# Antibody Fv against transcription-repair coupling factor (Chitinophagaceae)

Target, transcription-repair coupling factor (possibly one domain of it): MELKNSFVHHVYFWLKNPESKEDLQKLVEGLQVLSVVKEIKAFHIGKPAPTNREVIDSSYAVSWLNVFETEEDERIYQSHPLHLKFIADYSMLWQKVIVYDSLQF

Starting antibody Fv, heavy chain (H:) then light chain (L:), each numbered sequentially from 1: VH: QVQLQQSGAEVKKPGESLKISCKGSGYDFTTSNIGWVRQMPGKGLEWMGIISPKFGRTRYSPSFQGQVTISADKSISTAYMQWSSLKASDTAMYYCARFQIIVKLVDGEYTLEIEVIWGQGTMVTVSS VL: DIQMTQSPSTLSASVGDRVTITCRASQSIGILLAWYQQKPGKAPKLLIYQASKLESGVPSRFSGSESGTEFTLTISSLQPDDFATYYCQQYRIGPYTFGQGTKLEIK

A model of the two together, with the target as the first chain:
């Protein structure tokens, strides 16, 4: 099935303390709360899969995939109080994030 | 009752180290973040950074990154600010604040509020 | 980082006057702005949050409004207790920056 008329917002997180299972669990719990934002059409909270090829980057801790219907809905998500609260409370856990935003062709 | 008690005034010379404290009482110290604010004599308020006692992690304003160390010891409900080598330009009043951003759902809409409780301030004077 | 530009830096007024203090954000912060009052030697006191909501115990002569990235604190009838320095602070995204302050002096 093709995702039609969609904006894909995909975030990868690297933890400041990548060996901390507690920090990992806290980040996942924060994302679960964030996932209730109604503009999110679909989401996935993932960990690196056990795949091993040269093109695979498995160095991240958490993958946060979001599907929005429109660019406007993603913009509403970015300014949403739950999202701002998530950043305020959890951003101390990660060293960096990489974001891939994409539109349907 | 929620209170933040800061350590007493300090008079120091350039190059000396210093650690000042901010002790919370009347609440669970790990439920709220502690922000730090500088006010140079006759000047405005400057946000320095914030620590989560729950996570033991900090975020600094860029101009303060590497200039000070913010830390906490949750076993004694205390946050700290530390200089390894003071400069005359560090002369200022330093406030800690229990700074809490709260999501509320009001009439079907999410809102973002703040609650803030300030410490009394610690005056740090650095002169030769 | 979000810069808050506050004006004027000093304001002289008389008891009973209507006074207005302005902050401008360098980018959109929605309504996520607070106003503080500070008297000499004291910690700041929160007056207004969400750009326009009065903190409990703050007199109704204080009000806040917003238009885009411009925010206004108004005191409708200035009282002797209102002579202080006022600061805005954005709390949308850290670092939670303050405006430069406005000193309100008795004329």
């Amino acid at each position: 099935m093709e995702l039609k008329n969609s904006f894909v917002h995909h975030v990868y997180f690297w933890l400041k303390n990548p060996e901390s299972k507690e920090d990992l669990q806290k980040l996942v719990e924060g994302l679960q709360v964030l996932s209730v934002v109604k503009e999110i059409k679909a989401f996935h909270i993932g960990k690196p899969a056990p795949t091993n090829r040269e093109v695979i980057d498995s160095s991240y801790a958490v993958s946060w995939l979001n599907v929005f219907e429109t660019e406007e809905d993603e913009r509403i998500y970015q300014s949403h109080p739950l999202h701002l609260k998530f950043i305020a409370d959890y951003s101390m856990l990660w060293q960096k994030v990489i974001v891939y935003d994409s539109l349907q062709f | 009752q929620v209170q933040l008690q800061q350590s007493g005034a300090e008079v120091k010379k350039p190059g000396e180290s210093l650690k000042i404290s901010c002790k919370g009482s009347g609440y669970d110290f790990t439920t709220s973040n502690i922000g730090w604010v500088r006010q140079m004599p006759g000047k405005g308020l400057e946000w320095m950074g914030i620590i989560s006692p729950k996570f033991g992690r900090t975020r600094y304003s860029p101009s303060f990154q590497g200039q000070v160390t913010i830390s906490a010891d949750k076993s004694i409900s205390t946050a700290y600010m530390q200089w390894s080598s003071l400069k005359a330009s560090d002369t200022a009043m330093y406030y800690c604040a229990r700074f809490q951003i709260i999501v509320k759902l009001v009439d079907g809409e999410y809102t973002l509020e703040i609650e803030v409780i300030w410490g009394q301030g610690t005056m740090v004077t650095v002169s030769s | 980082d979000i810069q808050m530009t506050q004006s004027p830096s000093t304001l002289s007024a008389s008891v009973g006057d209507r006074v207005t203090i302005t902050c401008r954000a360098s980018q959109s912060i929605g309504i996520l702005l607070a106003w503080y009052q500070q008297k000499p030697g004291k910690a700041p006191k929160l007056l207004i949050y969400q750009a326009s909501k009065l903190e409990s115990g703050v007199p109704s002569r204080f009000s806040g409004s917003e238009s885009g990235t411009e925010f206004t604190l108004t005191i409708s009838s200035l009282q002797p207790d209102d002579f202080a320095t006022y600061y805005c602070q954005q709390y949308r995204i850290g670092p939670y920056t303050f405006g430069q302050g406005t000193k309100l002096e008795i004329k």

All structures and binding outcomes below are computed predictions; none were measured.

## H:Y110R

H:Y110 sat in CDR-H3, where its aromatic ring packed on H80, P81 and L82 of the target. This mutation replaced it with arginine, which is long and positively charged.

All told, the H:Y110R mutant was predicted to bind the target far more weakly, so the starting design remained the current lead. The model could not place R110 reliably against the target. A likely reason is that a charged side chain is a poor substitute for an aromatic ring on a surface that includes nonpolar P81 and L82.

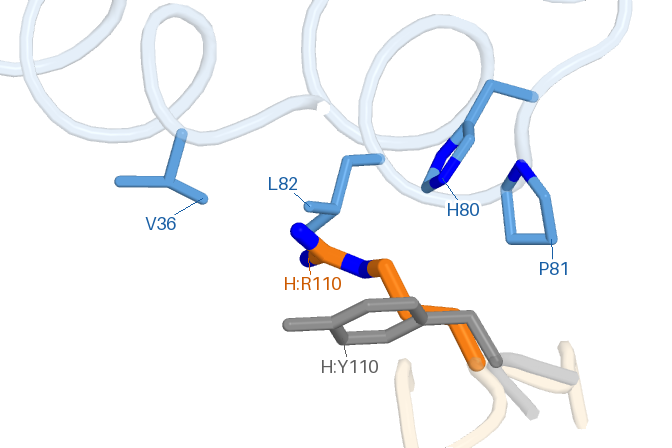
Close-up of H:Y110R laid onto the earlier design's pose, with the old side chain in gray, the new one in orange and target residues V36, H80, P81 and L82 in blue. The close-ups each come from a single predicted structure, whose polar contacts are dashed; the text goes by what most predictions agree on, which may be fewer bonds.

## L:R92Y

L:R92 sat in CDR-L3 and packed on the target's L84. The mutation exchanged its positive charge for an uncharged aromatic ring.

L:R92Y was predicted to strengthen binding to the target, and it was carried forward as the new current lead. Y92 still packed on target L84, so the gain did not come from reaching a new residue. An aromatic side chain probably suits a nonpolar leucine better than a charged one does. Elsewhere, H:R59 also came to pack on target S91.

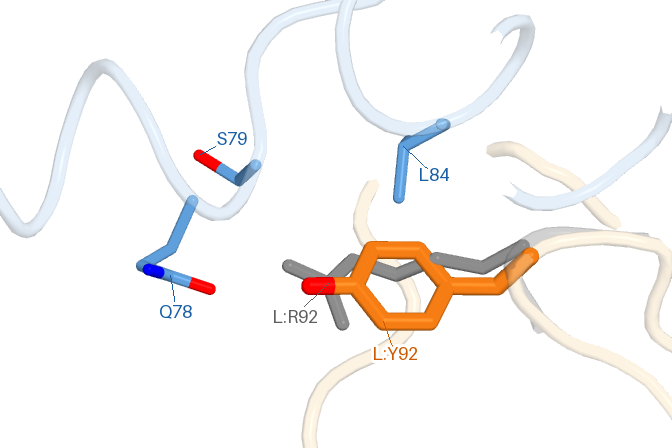
Close-up of L:R92Y with target residues Q78, S79 and L84.

## H:Y110V

This mutation returned to H:Y110 in CDR-H3, which still packed on H80, P81 and L82 of the target. Valine is nonpolar, but much smaller than tyrosine and without a ring.

Carrying H:Y110V, the binder was predicted to form a weaker interaction with the target than the current lead did, and the mutation was dropped. V110 kept only the packing on target P81, losing H80 and L82. The side chain was probably too small to cover the patch that tyrosine had covered.

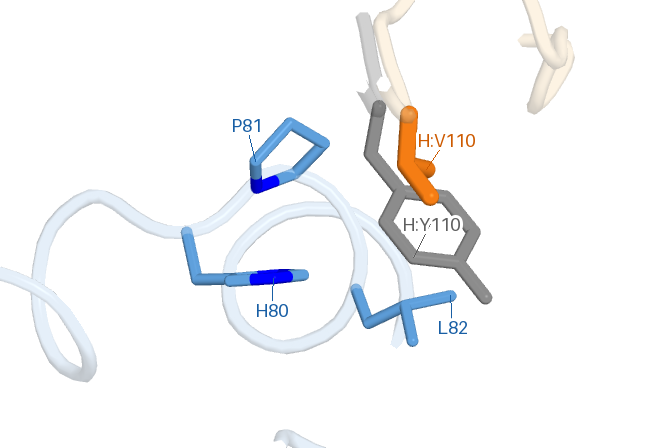
Close-up of H:Y110V with target residues H80, P81 and L82.

## H:F55L

H:F55 was in CDR-H2, packed on K26, Y90 and L93 of the target. The mutation swapped its aromatic ring for the smaller, still nonpolar side chain of leucine.

The likely effect of H:F55L was stronger binding, by prediction, and the mutant became the current lead. L55 packed on target K26, M92 and L93, gaining M92 while giving up Y90. Next to it, the backbone of H:K54 formed a hydrogen bond to target K26, and the earlier crowding of those two positive charges was gone. That relief may have contributed. The packing of H:R59 on target S91 was lost.

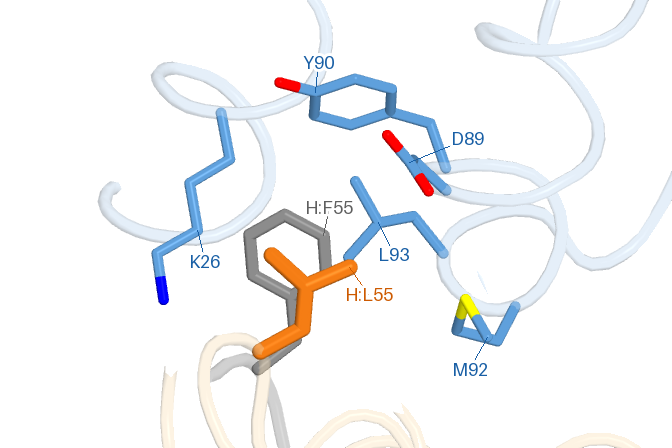
Close-up of H:F55L with target residues K26, D89, Y90, M92 and L93.

## H:V106I + L:G30Y + L:G94L

Three mutations were made together. H:V106 in CDR-H3, L:G30 in CDR-L1 and L:G94 in CDR-L3 all lacked a steady contact with the target. Isoleucine slightly enlarged the first, while tyrosine and leucine gave the two glycine positions real side chains.

Compared with the current lead, the triple mutant was predicted to enhance affinity for the target, and all three mutations were carried forward. L:Y30 packed on target Q78 and S79, and L:L94 packed on target M92, whereas H:I106 still touched nothing steadily. The added light-chain surface is the likeliest source of the gain, but the three effects were not separated.

There were costs too. The backbone hydrogen bond from H:T58 to target K16 and the packing of L:I93 on target I87 disappeared, and H:R59 moved close to the like charge of K16. H:R59 also exchanged its hydrogen bond to S91 for one to that residue's backbone, and packed on M92.

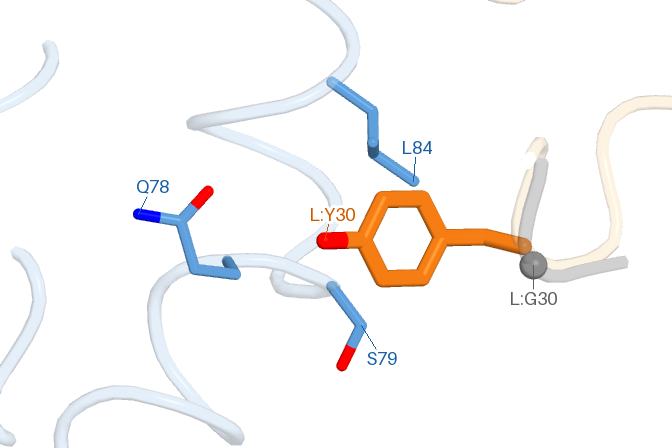
Close-up of L:G30Y, with the old binder laid onto the new pose and target residues Q78, S79 and L84 shown.

## H:G56S + H:Q100E + H:L112A

H:G56 in CDR-H2 had no steady target contact, and H:Q100 in CDR-H3 made only a marginal one with K85. H:L112, also in CDR-H3, packed on the target's P81 and L84. The mutations added a small polar group, a negative charge and a much smaller nonpolar side chain, respectively.

Engagement with the target was predicted to fade in this mutant, and the current lead was kept. H:E100 did form a salt bridge with target K85, but it also sat near the like charge of D89. H:A112 kept P81 and lost L84, and L:Y92 no longer packed on L84 either. Less nonpolar cover over L84 may explain the drop, though no single mutation can be blamed. New contacts from H:N33 to the backbone of A88 and from H:I101 to L84 did not make up for it.

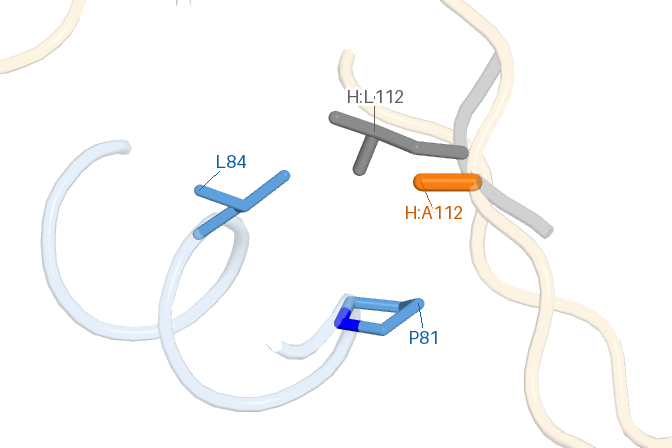
Close-up of H:L112A with target residues P81 and L84.

## L:Y92I

In the current lead, L:Y92 in CDR-L3 packed on both L84 and I87 of the target. Isoleucine kept the position nonpolar but removed the ring.

All told, the L:Y92I mutant was predicted to bind the target far more weakly, and Y92 was retained. I92 had only a marginal contact with target I87 and none with L84. Being nonpolar was apparently not enough here; the size of the aromatic side chain probably mattered as well.

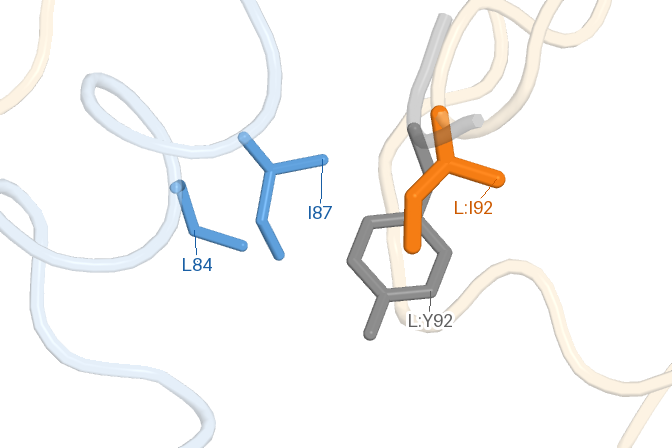
Close-up of L:Y92I with target residues L84 and I87.

## H:R57S + H:L112A + L:Y92I

H:R57 in CDR-H2 formed a salt bridge with the target's D23 and packed on M92. H:L112 packed on P81 and L84, and L:Y92 on L84 and I87. All three were replaced by smaller side chains.

The combination was predicted to weaken binding to the target, leaving the current lead in place. H:S57 still packed on M92 but lost the salt bridge, H:A112 kept only P81, and L:I92 barely reached I87. Lost charge pairing and lost nonpolar contact both fit the result, but their shares are unknown. H:T58 regained its backbone hydrogen bond to K16, and H:I101 packed on L84. The contacts do not explain why the predicted loss was smaller than for L:Y92I alone.

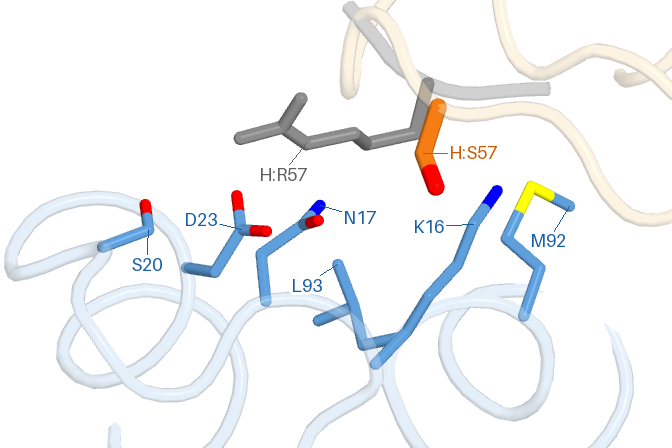
Close-up of H:R57S with target residues K16, N17, S20, D23, M92 and L93.

## L:I93Q

L:I93 sat in CDR-L3 beside Y92, without a steady target contact of its own in the current lead. Glutamine replaced its nonpolar side chain with a polar one.

Carrying L:I93Q, the binder was predicted to form a weaker interaction with the target than the current lead did, and the mutation was not kept. Q93 made no steady contact either, but the neighboring L:Y92 stopped packing on target L84. The effect was therefore probably indirect, through that neighbor.

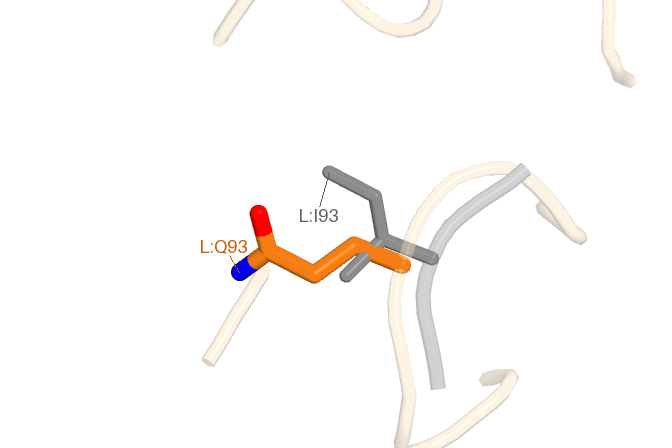
Close-up of L:I93Q, where no target residue is close enough to be drawn.

## L:L32A

L:L32 in CDR-L1 packed on the target's L84. Alanine cut this nonpolar side chain down to a stub.

The likely effect of L:L32A was binding neither stronger nor weaker than before, by prediction. With no gain, L32 stayed in the current lead. A32 had only a slight contact with L84, but H:I101 now packed on that residue and L:Y92 formed a hydrogen bond to target Q78. These new contacts may have offset the loss.

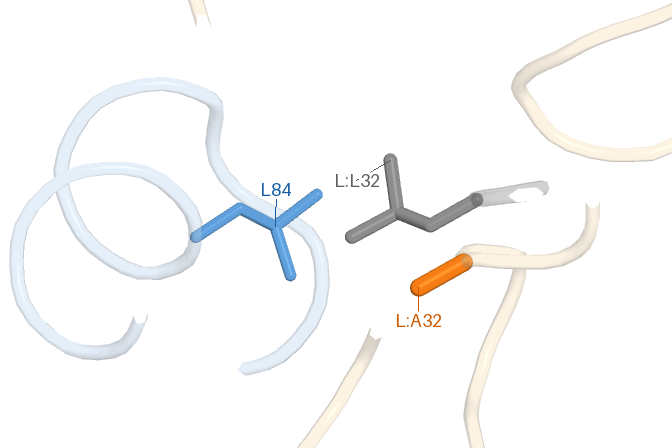
Close-up of L:L32A with target residue L84.

## H:L55F + L:Y30G + L:Y92R

These mutations restored the starting residues at three positions. H:L55 in CDR-H2 packed on K26, Y90, M92 and L93 of the target, L:Y30 in CDR-L1 on Q78 and S79, and L:Y92 in CDR-L3 on L84 and I87.

Compared with the current lead, this triple mutant was predicted to reduce affinity for the target greatly, and it was set aside. H:F55 kept all four of its contacts, so the visible damage lay in the light chain. G30 touched nothing steadily, R92 had only marginal contacts with Q78, L84 and I87, and L:L94 lost its packing on M92. Loss of two aromatic side chains probably drove the drop, although the mutations were not tested apart here.

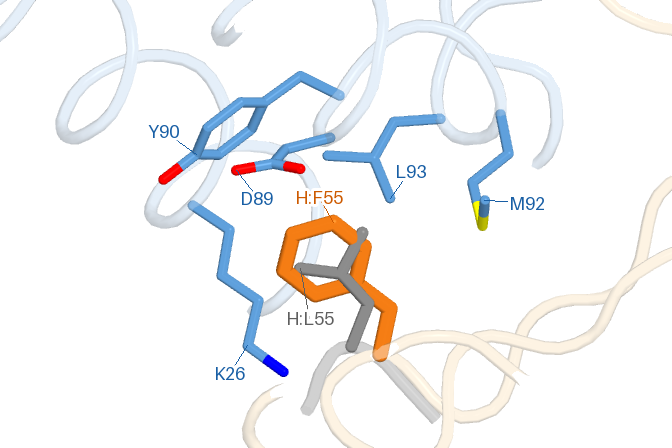
Close-up of H:L55F with target residues K26, D89, Y90, M92 and L93.

## H:S52N

H:S52 in CDR-H2 was a small residue packed on the target's M92. Asparagine is also polar, but bulkier.

Engagement with the target was predicted to fade in the H:S52N mutant, so S52 stayed. N52 still packed on M92, yet H:L55 lost its own contact with that methionine. The larger side chain may have disturbed its neighbor. A regained backbone hydrogen bond from H:T58 to K16 did not compensate.

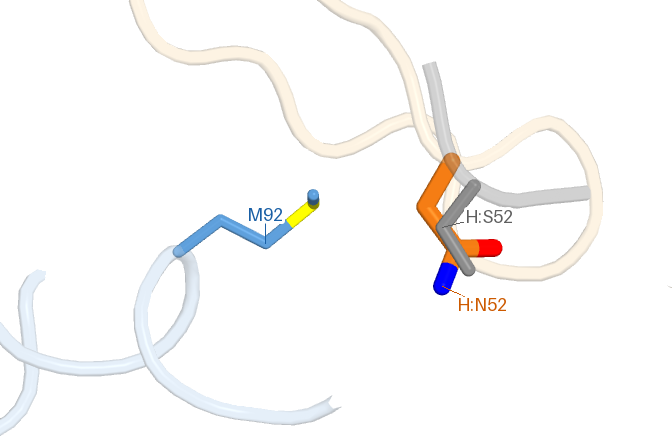
Close-up of H:S52N with target residue M92.

## H:V103D

H:V103 in CDR-H3 packed on P81, L82 and K85 of the target. Aspartate put a negative charge in place of a nonpolar side chain.

All told, the H:V103D mutant was predicted to bind the target more weakly, and the current lead was unchanged. D103 packed on K85 but lost P81 and L82, and no salt bridge with the lysine appeared in the model. A charged group is probably a poor fit for the two nonpolar residues.

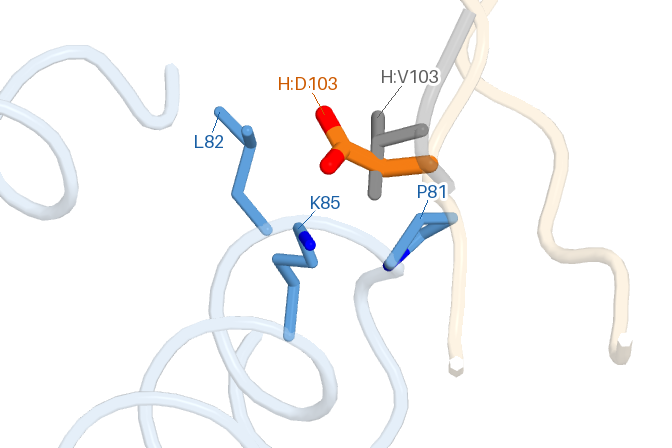
Close-up of H:V103D with target residues P81, L82 and K85.

## L:L94T

L:L94 in CDR-L3 packed on the target's M92. Threonine is smaller and partly polar.

L:L94T was predicted to weaken binding to the target, and L94 was kept. T94 lost M92 and made only a faint contact with S91. L:I93 packed on I87 again, without rescuing the mutant. The likely reason is the loss of a nonpolar partner for the methionine.

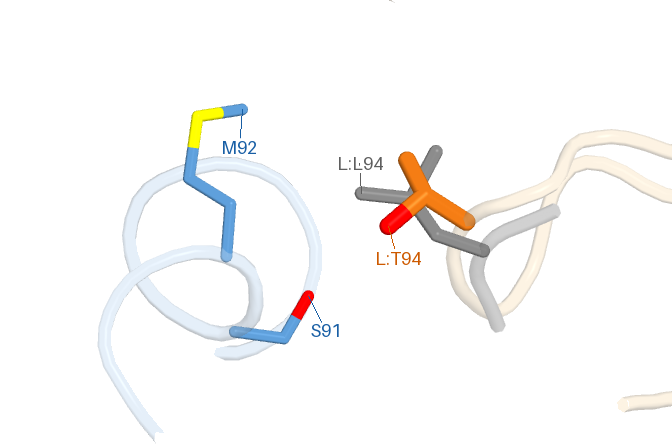
Close-up of L:L94T with target residues S91 and M92.

## H:L112A + L:Y92I + L:I93Q

H:L112 packed on the target's P81 and L84, L:Y92 packed on L84 and I87, and L:I93 had no steady contact. The first two became smaller nonpolar residues, and the third became polar.

Carrying all three mutations, the binder was predicted to form a weaker interaction with the target than the current lead did, and none was adopted. H:A112 kept only P81, L:I92 had a marginal contact with I87, and L:Q93 had none. H:V103 also lost L82, and L:Y30 lost Q78. Reduced nonpolar contact is the likely common thread, despite new packing of H:I101 on L84.

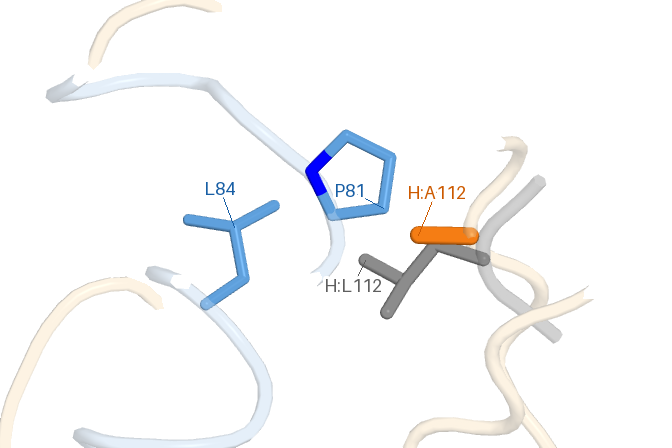
Close-up of H:L112A with target residues P81 and L84.

## L:Y92D

L:Y92 in CDR-L3 again packed on L84 and I87 of the target. Aspartate is small and negatively charged.

The likely effect of L:Y92D was much weaker binding, by prediction, and Y92 was retained. D92 had only a slight contact with I87. Losses spread further: H:R59 no longer hydrogen-bonded to the backbone of W94, L:Y30 lost Q78, and L:L94 lost M92. A small charged group probably cannot replace an aromatic one beside two nonpolar residues.

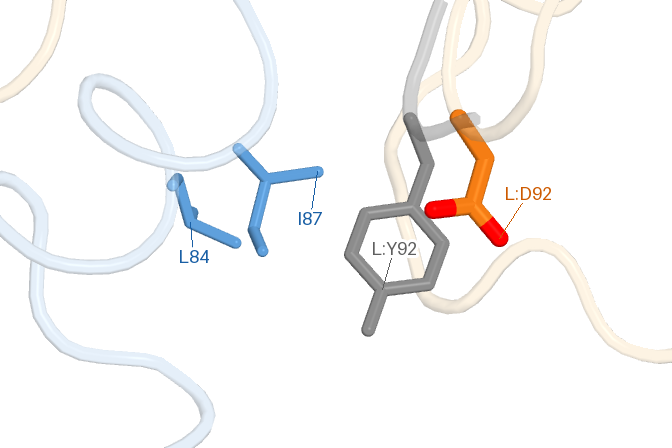
Close-up of L:Y92D with target residues L84 and I87.

## Final design

The overall best was the mutant carrying H:F55L, H:V106I, L:G30Y, L:R92Y and L:G94L. It was predicted to bind far more strongly than the starting design, with moderate confidence in the modelled interface.

Final antibody Fv, heavy chain then light chain: VH: QVQLQQSGAEVKKPGESLKISCKGSGYDFTTSNIGWVRQMPGKGLEWMGIISPKLGRTRYSPSFQGQVTISADKSISTAYMQWSSLKASDTAMYYCARFQIIVKLIDGEYTLEIEVIWGQGTMVTVSS VL: DIQMTQSPSTLSASVGDRVTITCRASQSIYILLAWYQQKPGKAPKLLIYQASKLESGVPSRFSGSESGTEFTLTISSLQPDDFATYYCQQYYILPYTFGQGTKLEIK

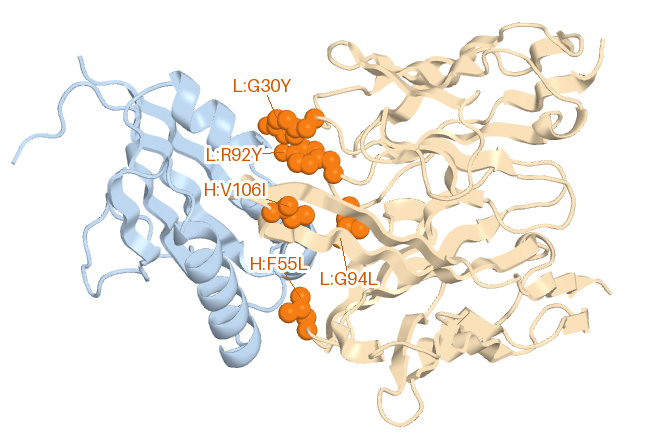
The whole final complex, with the target in pale blue, the binder in pale orange and the side chains that differ from the start as orange spheres.

## What this target wants from a binder

The predictions favor a broad, mostly nonpolar interface over the target's P81, L82, L84, I87 and M92, with polar contacts at its edge.

L:92 is the clearest lesson. Tyrosine was predicted to do better than arginine, isoleucine or aspartate, so the position seems to need a large, uncharged aromatic side chain against L84 and I87. H:110 is similar: tyrosine covers H80, P81 and L82, valine was too small and arginine fared far worse. At H:103, valine is favored over aspartate.

Around M92, the predictions favor leucine at L:94 over threonine, and small serine at H:52 over asparagine. Leucine at H:55 improved on phenylalanine when tested alone, so bigger is not always better. L:93 is best left as isoleucine even without a steady contact, since glutamine there appeared to disturb Y92.

Other positions carry more doubt. Tyrosine at L:30 gained contacts with Q78 and S79, but it was only ever changed alongside other residues. The same holds for leucine at H:112, facing P81 and L84, and for arginine at H:57, paired with D23; keeping both is the cautious choice. Isoleucine at H:106 has no visible role. L:32 tolerated alanine, so it looks like a freer position.

What to avoid is charge facing the nonpolar patch, and shrinking the side chains that cover it. A new salt bridge is no guarantee either: the one from H:E100 to K85 came in a combination that was predicted to bind more weakly.